User: What is the target, and where does the binder sit on it?

Advisor: The target is the delta subunit of ATP synthase, possibly just one domain of it. The site spans a group of strands and the neighbouring helices. The structures are computed, and every gain or loss of binding is a prediction rather than a measurement.

User: Here is the target sequence: MKLDKYTVGKRYGKALFELAVEKNQAEAIYQELLTLREVYHQVPGIGDILSDDRLEPYEKDSIMEKLVTGFSEMMQNFLRVVYEYRRMYDLLLMIDEYERRYDEHQGLILGSVTTAIPLSKEQHQAMEEKAAQLLGYEQAHLVNLIDPSIVGGVVIEANHQVIDGSIRKQLEHMQQKLLK

And here is the starting design, a 93-residue minibinder: GKSAIEGVLNSIEKAGRITKRDIIYAYFYLKRFVPEDVASFIANLLYEVYKKGEKTFKKEMKKVKKIYREAMKLSEDGKLTVDNLKKAYKKVQ

Co-folded model of the target and the binder:
Amino acid sequence: MKLDKYTVGKRYGKALFELAVEKNQAEAIYQELLTLREVYHQVPGIGDILSDDRLEPYEKDSIMEKLVTGFSEMMQNFLRVVYEYRRMYDLLLMIDEYERRYDEHQGLILGSVTTAIPLSKEQHQAMEEKAAQLLGYEQAHLVNLIDPSIVGGVVIEANHQVIDGSIRKQLEHMQQKLLK
Amino acid sequence: GKSAIEGVLNSIEKAGRITKRDIIYAYFYLKRFVPEDVASFIANLLYEVYKKGEKTFKKEMKKVKKIYREAMKLSEDGKLTVDNLKKAYKKVQ
């Protein structure tokens, strides 16, 4: 029974990240994964082709050799393992997991800021700075989500935490806690 | 590119549900392949699906995919723009 793509993505991405940190190559591998992401964007379906058991090995091997050329030895070894197990179509999920771990290692958190109307660039940056400060990270990057039903303020969500600054939530908090 | 957006939408539809965390990762993934305003528009379409809840998920995701397909029909040389997405959004509504 094959593991689902998200479980495979987490396992492979974690393994690569831990090895890269151990060998002091985490930044270098991160940069190579950015390049690899662009290859997958520019050549749609490359992961499916490389994972297709109906194609002859020599056809896929030729593509793989072109793909790995120029990458570090660690990256080439990783890609060949993924290829051998027919998981090249899940590669982007592996990259996602590596990047998540790399971001956390660098003190970065990703999240959202929900507002009634779009934030200006200055407001957006200010919300990111406040989120990083409140959550104890060096940096935060937030996608601005729009919800006109919010009564004043903002809602920030990151790292499974929610900071609800809306007037609605403030009133609910006061009523429940009697402490403000 | 365009295959990145389609891949994200298909993956979310297949999962059968959507969380705000899914939207956050989709945005930051897509902005590597498309302009930030396009990634933001897609993220906010997904946020509309999230807000409407699980009972309407399948219907709302079909609308999002239809908006994407209509926007692609309006694009020139596959260069998707926010204007394409806005026009497609109004048409599907």

How do they meet?

Advisor: From the binder's second helix, Ile24, Tyr27 and Phe28 rest around the target's strands, Lys20 pairs with target Glu157, and Tyr29 and Arg32 reach a target helix. From its third helix, Asn44, Tyr47 and Lys51 line target residues Asn144 to Asp147. This design is the first incumbent, the best so far, on which each candidate is built.

User: What does K2F+R32H do?

Advisor: It leaves predicted binding about level, so the incumbent stays. Binder position 2, in the first helix, has no stable contact as lysine or phenylalanine. Binder Arg32 lies against target Leu34, whereas histidine only grazes Glu99, and the pose shifts. That Leu34 contact appears dispensable.

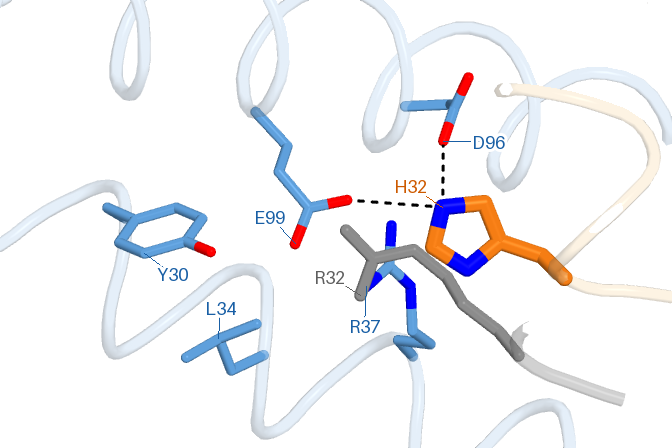
R32H near target Leu34, Arg37 and Glu99, with the old side chain gray, the new one orange and target residues blue. These views use one predicted model apiece and draw its polar contacts as dashes; a bond that most other predictions lack is treated as absent in the text.

User: And R32E+S40T?

Advisor: This candidate is far less likely to bind, by the model. Binder Glu32 loses Leu34 and finds no lasting partner, while position 40, in the third helix, skims target Asn144 as either serine or threonine. A negative charge may be unwelcome near target Glu99, though the two substitutions are not separated.

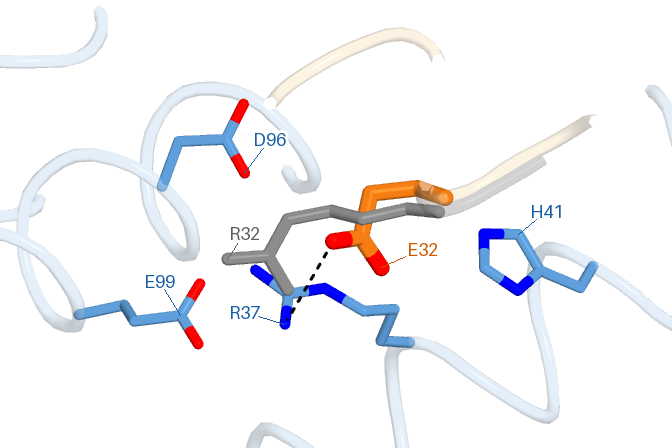
R32E with target Arg37, Asp96 and Glu99, the old binder laid onto the new pose.

User: What about Y25F?

Advisor: It is predicted to weaken binding. Binder Tyr25, in the second helix, lightly touches target Arg100 and Leu110, while phenylalanine just brushes Asp96. Only a hydroxyl is removed, which suggests that a polar tip suits this charged surface, even where contact is light.

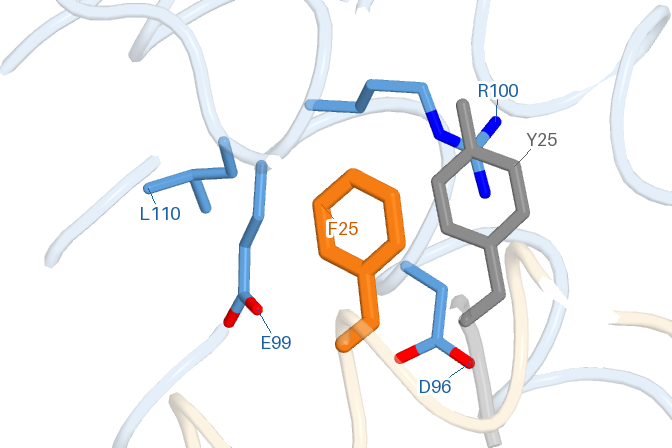
Y25F among target Asp96, Glu99, Arg100 and Leu110.

User: How does F28Y fare?

Advisor: It is a poorer predicted binder. Binder Phe28 nestles against target Leu110, His141 and Leu142. Tyrosine hydrogen-bonds to the backbone from His141 to Val143 but keeps its packing only on His141, and binder Arg21 stops packing against target His160. The new bonds apparently do not repay the lost packing.

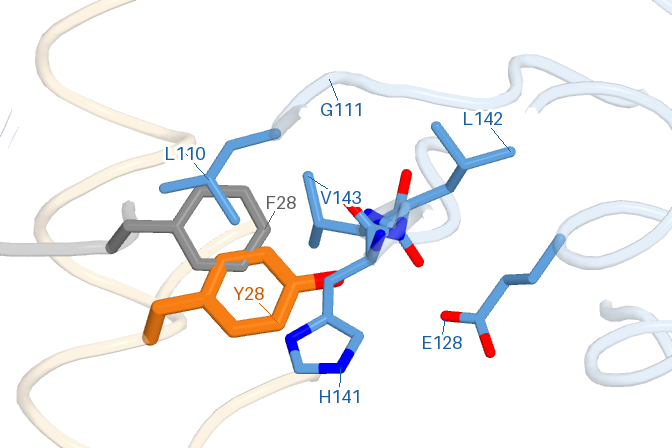
F28Y beside target Leu110, His141, Leu142 and Val143.

User: What happens with K20R+N44L?

Advisor: Predicted binding falls sharply, and the model cannot place the binder reliably. In the incumbent, Lys20 lies on target Leu145 and forms a salt bridge with Glu157, while Asn44 hydrogen-bonds to the backbone of target Asn144 and Ile146. Arginine keeps the charge, but a leucine side chain cannot make those bonds. That makes N44L the likelier cause, without proving it.

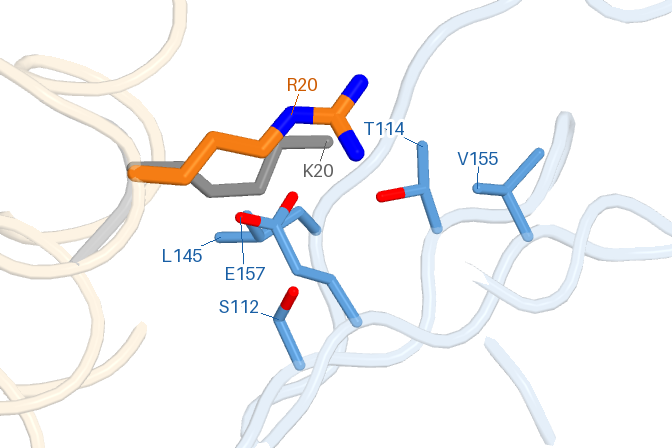
K20R near target Leu145 and Glu157, the variant laid onto the earlier design's pose.

User: And S3V+S11T+Y29E?

Advisor: Together they are predicted to diminish binding. In the binder's first helix, Val3 and Thr11 make glancing contact with target Gln42 and His41, where the serines have no steady partner. Binder Glu29 trades tyrosine's packing on Arg37 for a hydrogen bond to His41. Losing the ring may matter, but no substitution is isolated.

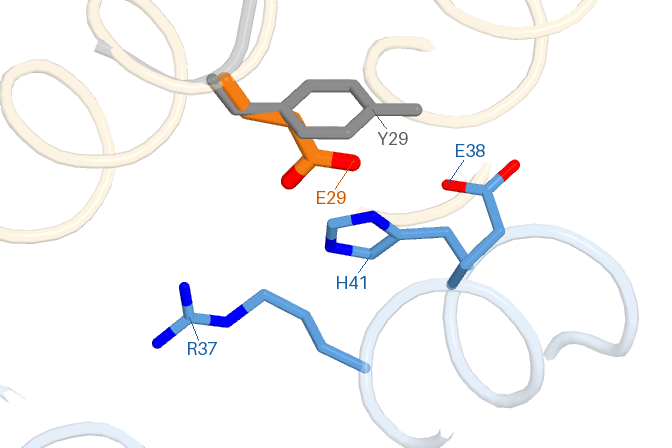
Y29E with target Arg37, Glu38 and His41, the old binder laid onto the new pose.

User: What does Y27H+Y29V give?

Advisor: It gives a poorer predicted binder. Binder His27 still meets target Val143, and Val29 still meets Arg37, but the pose shifts. Binder Lys31 gains a hydrogen bond to His141 while Phe28 loses Leu142. Smaller side chains may reach the same partners without seating the helix as well.

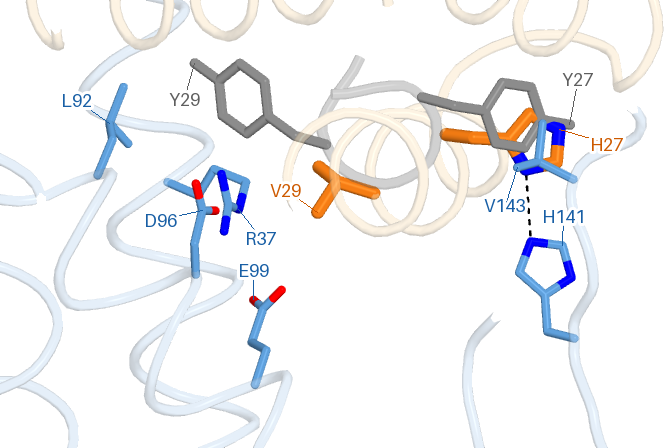
Y27H+Y29V with target Arg37, Glu99, His141 and Val143.

User: How about Y27E+F33Y?

Advisor: By the model, this candidate is less likely to bind. Binder Glu27 keeps target Val143 and hydrogen-bonds to His141, as does binder Lys31, while Phe28 exchanges Leu142 for Leu108. At the end of the second helix, Tyr33 grazes target Glu38, as phenylalanine does, and also Leu34. These contacts do not clearly explain the decline.

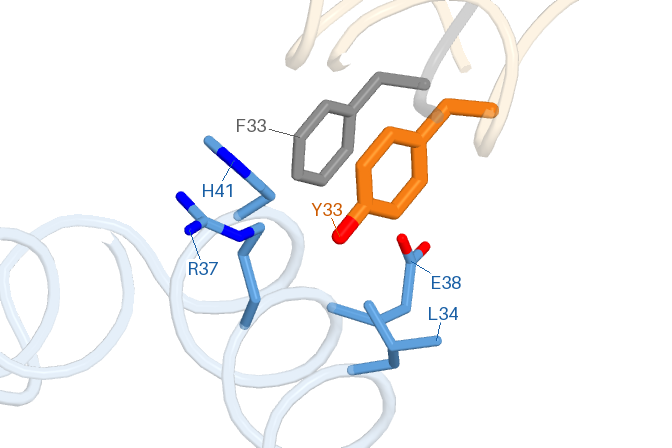
F33Y beside target Leu34, Arg37, Glu38 and His41.

User: What comes of S11V+Y27W+F28L?

Advisor: The combination is predicted to weaken binding greatly. Binder position 11 still has no steady contact. Trp27 spreads beyond target Val143 to His124, His141 and Leu142, while Leu28 keeps Leu110 and His141 but lacks Leu142. The binder takes a different pose, so the larger ring's extra contacts may reflect displacement rather than better fit.

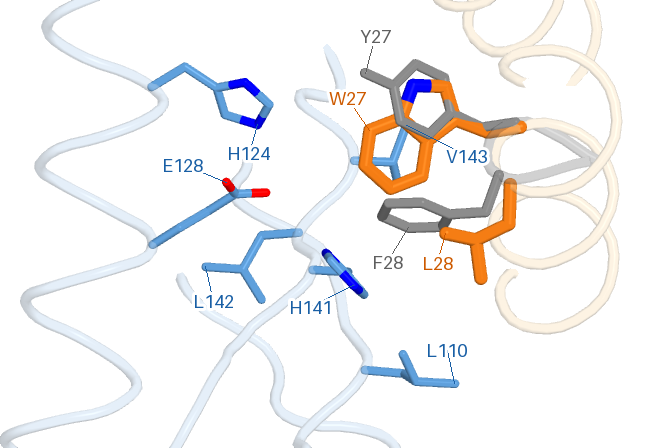
Y27W+F28L with target Leu110, His124, His141 and Val143, the old binder laid onto the new pose.

User: And Y29F by itself?

Advisor: It is predicted to diminish binding. Binder Phe29 keeps target Arg37 and adds Glu38, and binder Lys51 now packs against Asp147, so lost packing is not the explanation. Since valine and glutamate here also appear in poorer candidates, this charged target helix may favor a ring and a hydroxyl together.

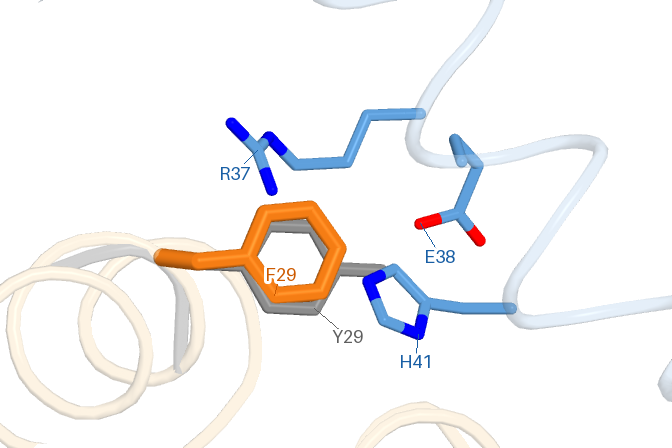
Y29F beside target Arg37, Glu38 and His41.

User: What about I23L+N44E?

Advisor: This is a much poorer predicted binder, with no dependable pose. In the incumbent's second helix, Ile23 only skims target Leu145, whereas Asn44 bonds to the target backbone. Glutamate, like leucine, lacks the amide's hydrogen-bond donor, and it brings a negative charge toward Asp147. Either could hurt, though I23L may contribute.

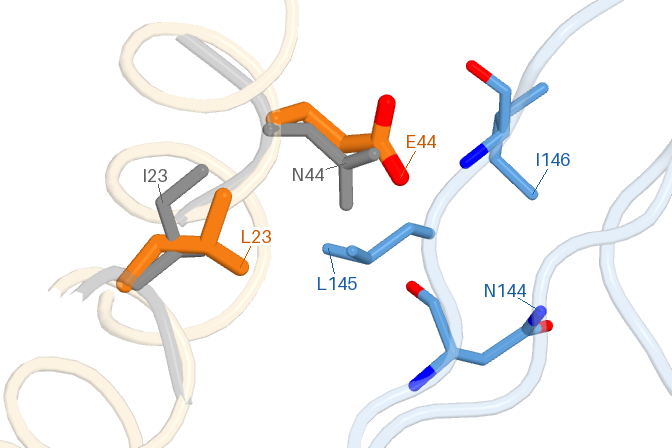
I23L+N44E near target Asn144, Leu145 and Ile146, the variant laid onto the earlier design's pose.

User: How does R32M do?

Advisor: It is far less likely to bind, by the model, and no convincing pose emerges. Methionine might seem suited to target Leu34, which binder Arg32 touches. But with histidine tolerated and glutamate in a much poorer candidate, the position seems to need a polar, non-acidic side chain, perhaps because acidic target residues lie nearby.

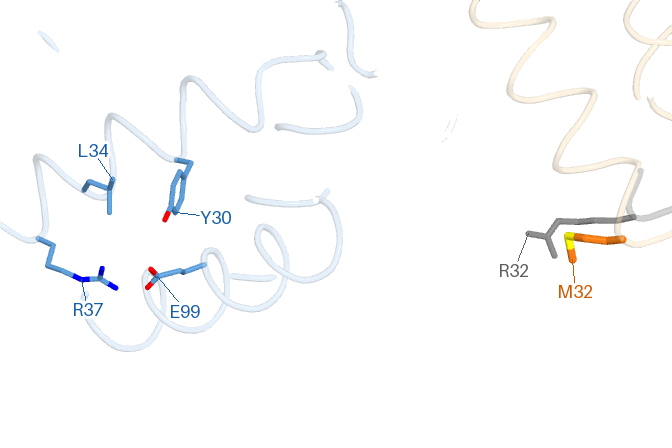
R32M near target Tyr30, Leu34, Arg37 and Glu99.

User: What does F28R+N44Q do?

Advisor: It is predicted to strengthen binding and becomes the incumbent. Binder Arg28 keeps target Leu110, leaves His141 and Leu142, forms salt bridges with Glu99 and Asp103, and hydrogen-bonds to Tyr30. Unlike tyrosine or leucine, arginine offers both a stem for packing and a positive tip for those acids.

Binder Gln44 retains an amide and the bond to Ile146's backbone, packing on Ile146 while giving up Asn144 and Leu145. Binder Tyr47 loses Thr114 but hydrogen-bonds to Asp147, and Arg21 leaves His160. Neither substitution can take sole credit.

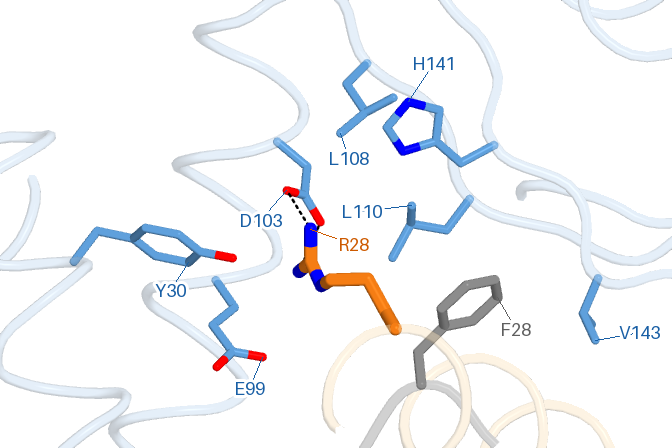
F28R among target Tyr30, Glu99, Asp103 and Leu110.

User: And S11D+Y29L+K51I on that incumbent?

Advisor: They are predicted to diminish binding severely, leaving the pose uncertain. In the incumbent, Ser11 brushes target His41, Tyr29 rests on Arg37 and His41, and Lys51 forms a salt bridge with Asp147. Isoleucine cannot make that bridge, leucine lacks tyrosine's ring and hydroxyl, and aspartate adds a negative charge. Any of these could contribute.

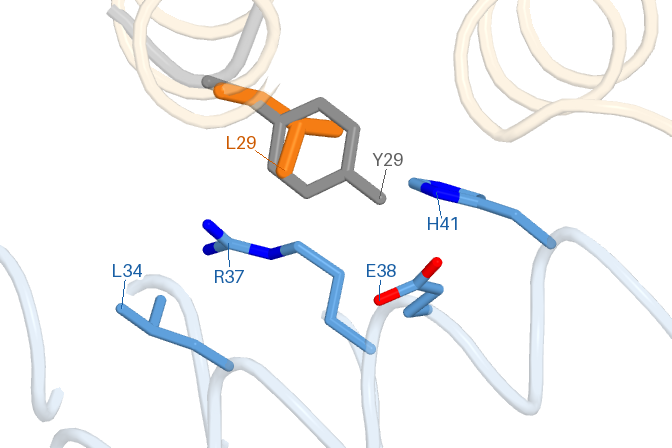
Y29L near target Leu34, Arg37, Glu38 and His41.

User: What about S3P+A15G+I24A?

Advisor: This candidate is a better predicted binder and takes over as incumbent. Binder Pro3 drops serine's faint contact with target Gln42. Where Ala15 has no steady partner, Gly15 makes a backbone hydrogen bond to target Tyr6. Ile24 covers target Leu110, Gly111 and Ser112, while Ala24 rests only on Gly111. Binder Tyr25 gains a hydrogen bond to Asp103, and Arg32 leaves Leu34. Smaller side chains may allow a closer approach, though their separate effects are unknown.

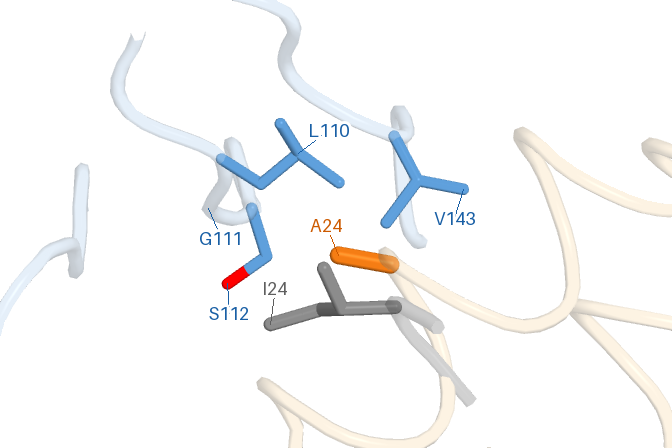
I24A against target Leu110, Gly111 and Ser112.

User: How does V8M fare?

Advisor: It is predicted to boost binding, so it is kept. Position 8, in the binder's first helix, only grazes target His41 as either valine or methionine. Elsewhere, binder Arg17 settles on Tyr6 and Arg32 forms a salt bridge with Glu38. The effect may be indirect, through how the binder's helices sit.

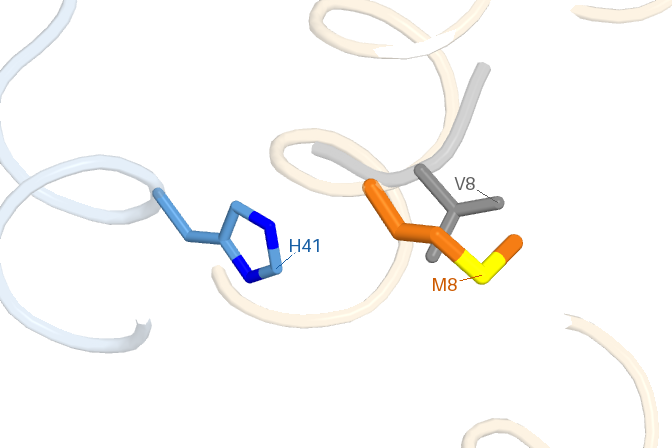
V8M beside target His41.

User: Which design comes out best overall?

Advisor: The one carrying S3P+V8M+A15G+I24A+F28R+N44Q. It is a far better predicted binder than the start, and its modelled interface is confident.

Its sequence is: GKPAIEGMLNSIEKGGRITKRDIAYAYRYLKRFVPEDVASFIAQLLYEVYKKGEKTFKKEMKKVKKIYREAMKLSEDGKLTVDNLKKAYKKVQ

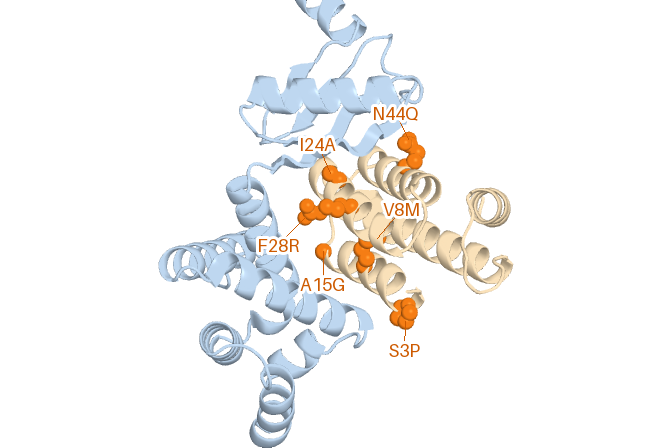
The final complex, with the target pale blue, the binder pale orange and the side chains that differ from the start as orange spheres.

User: So what does this target want from a binder?

Advisor: The predictions favor positive side chains facing its acids: binder Arg28 at target Glu99 and Asp103, Arg32 at Glu38, Lys20 at Glu157, Lys51 at Asp147 and Lys14 at Asp48. They favor tyrosine at binder positions 25 and 29, whose hydroxyls end up bonding to target Asp103 and to Glu38 and His41. Binder Tyr27 covers target Val143, and Tyr47 lies along Leu145 and Asp147.

An amide at binder position 44 suits the backbone of target Ile146. Small residues at 15 and 24 fit near target Tyr6 and Gly111, although that evidence comes from combined substitutions. Methionine is favored over valine at 8.

The predictions argue against removing the hydroxyl at 25 or 29, tyrosine at 28 and methionine at 32. With less certainty, they also disfavor replacing Tyr27 or Lys51, glutamate at 32, and leucine or glutamate at 44.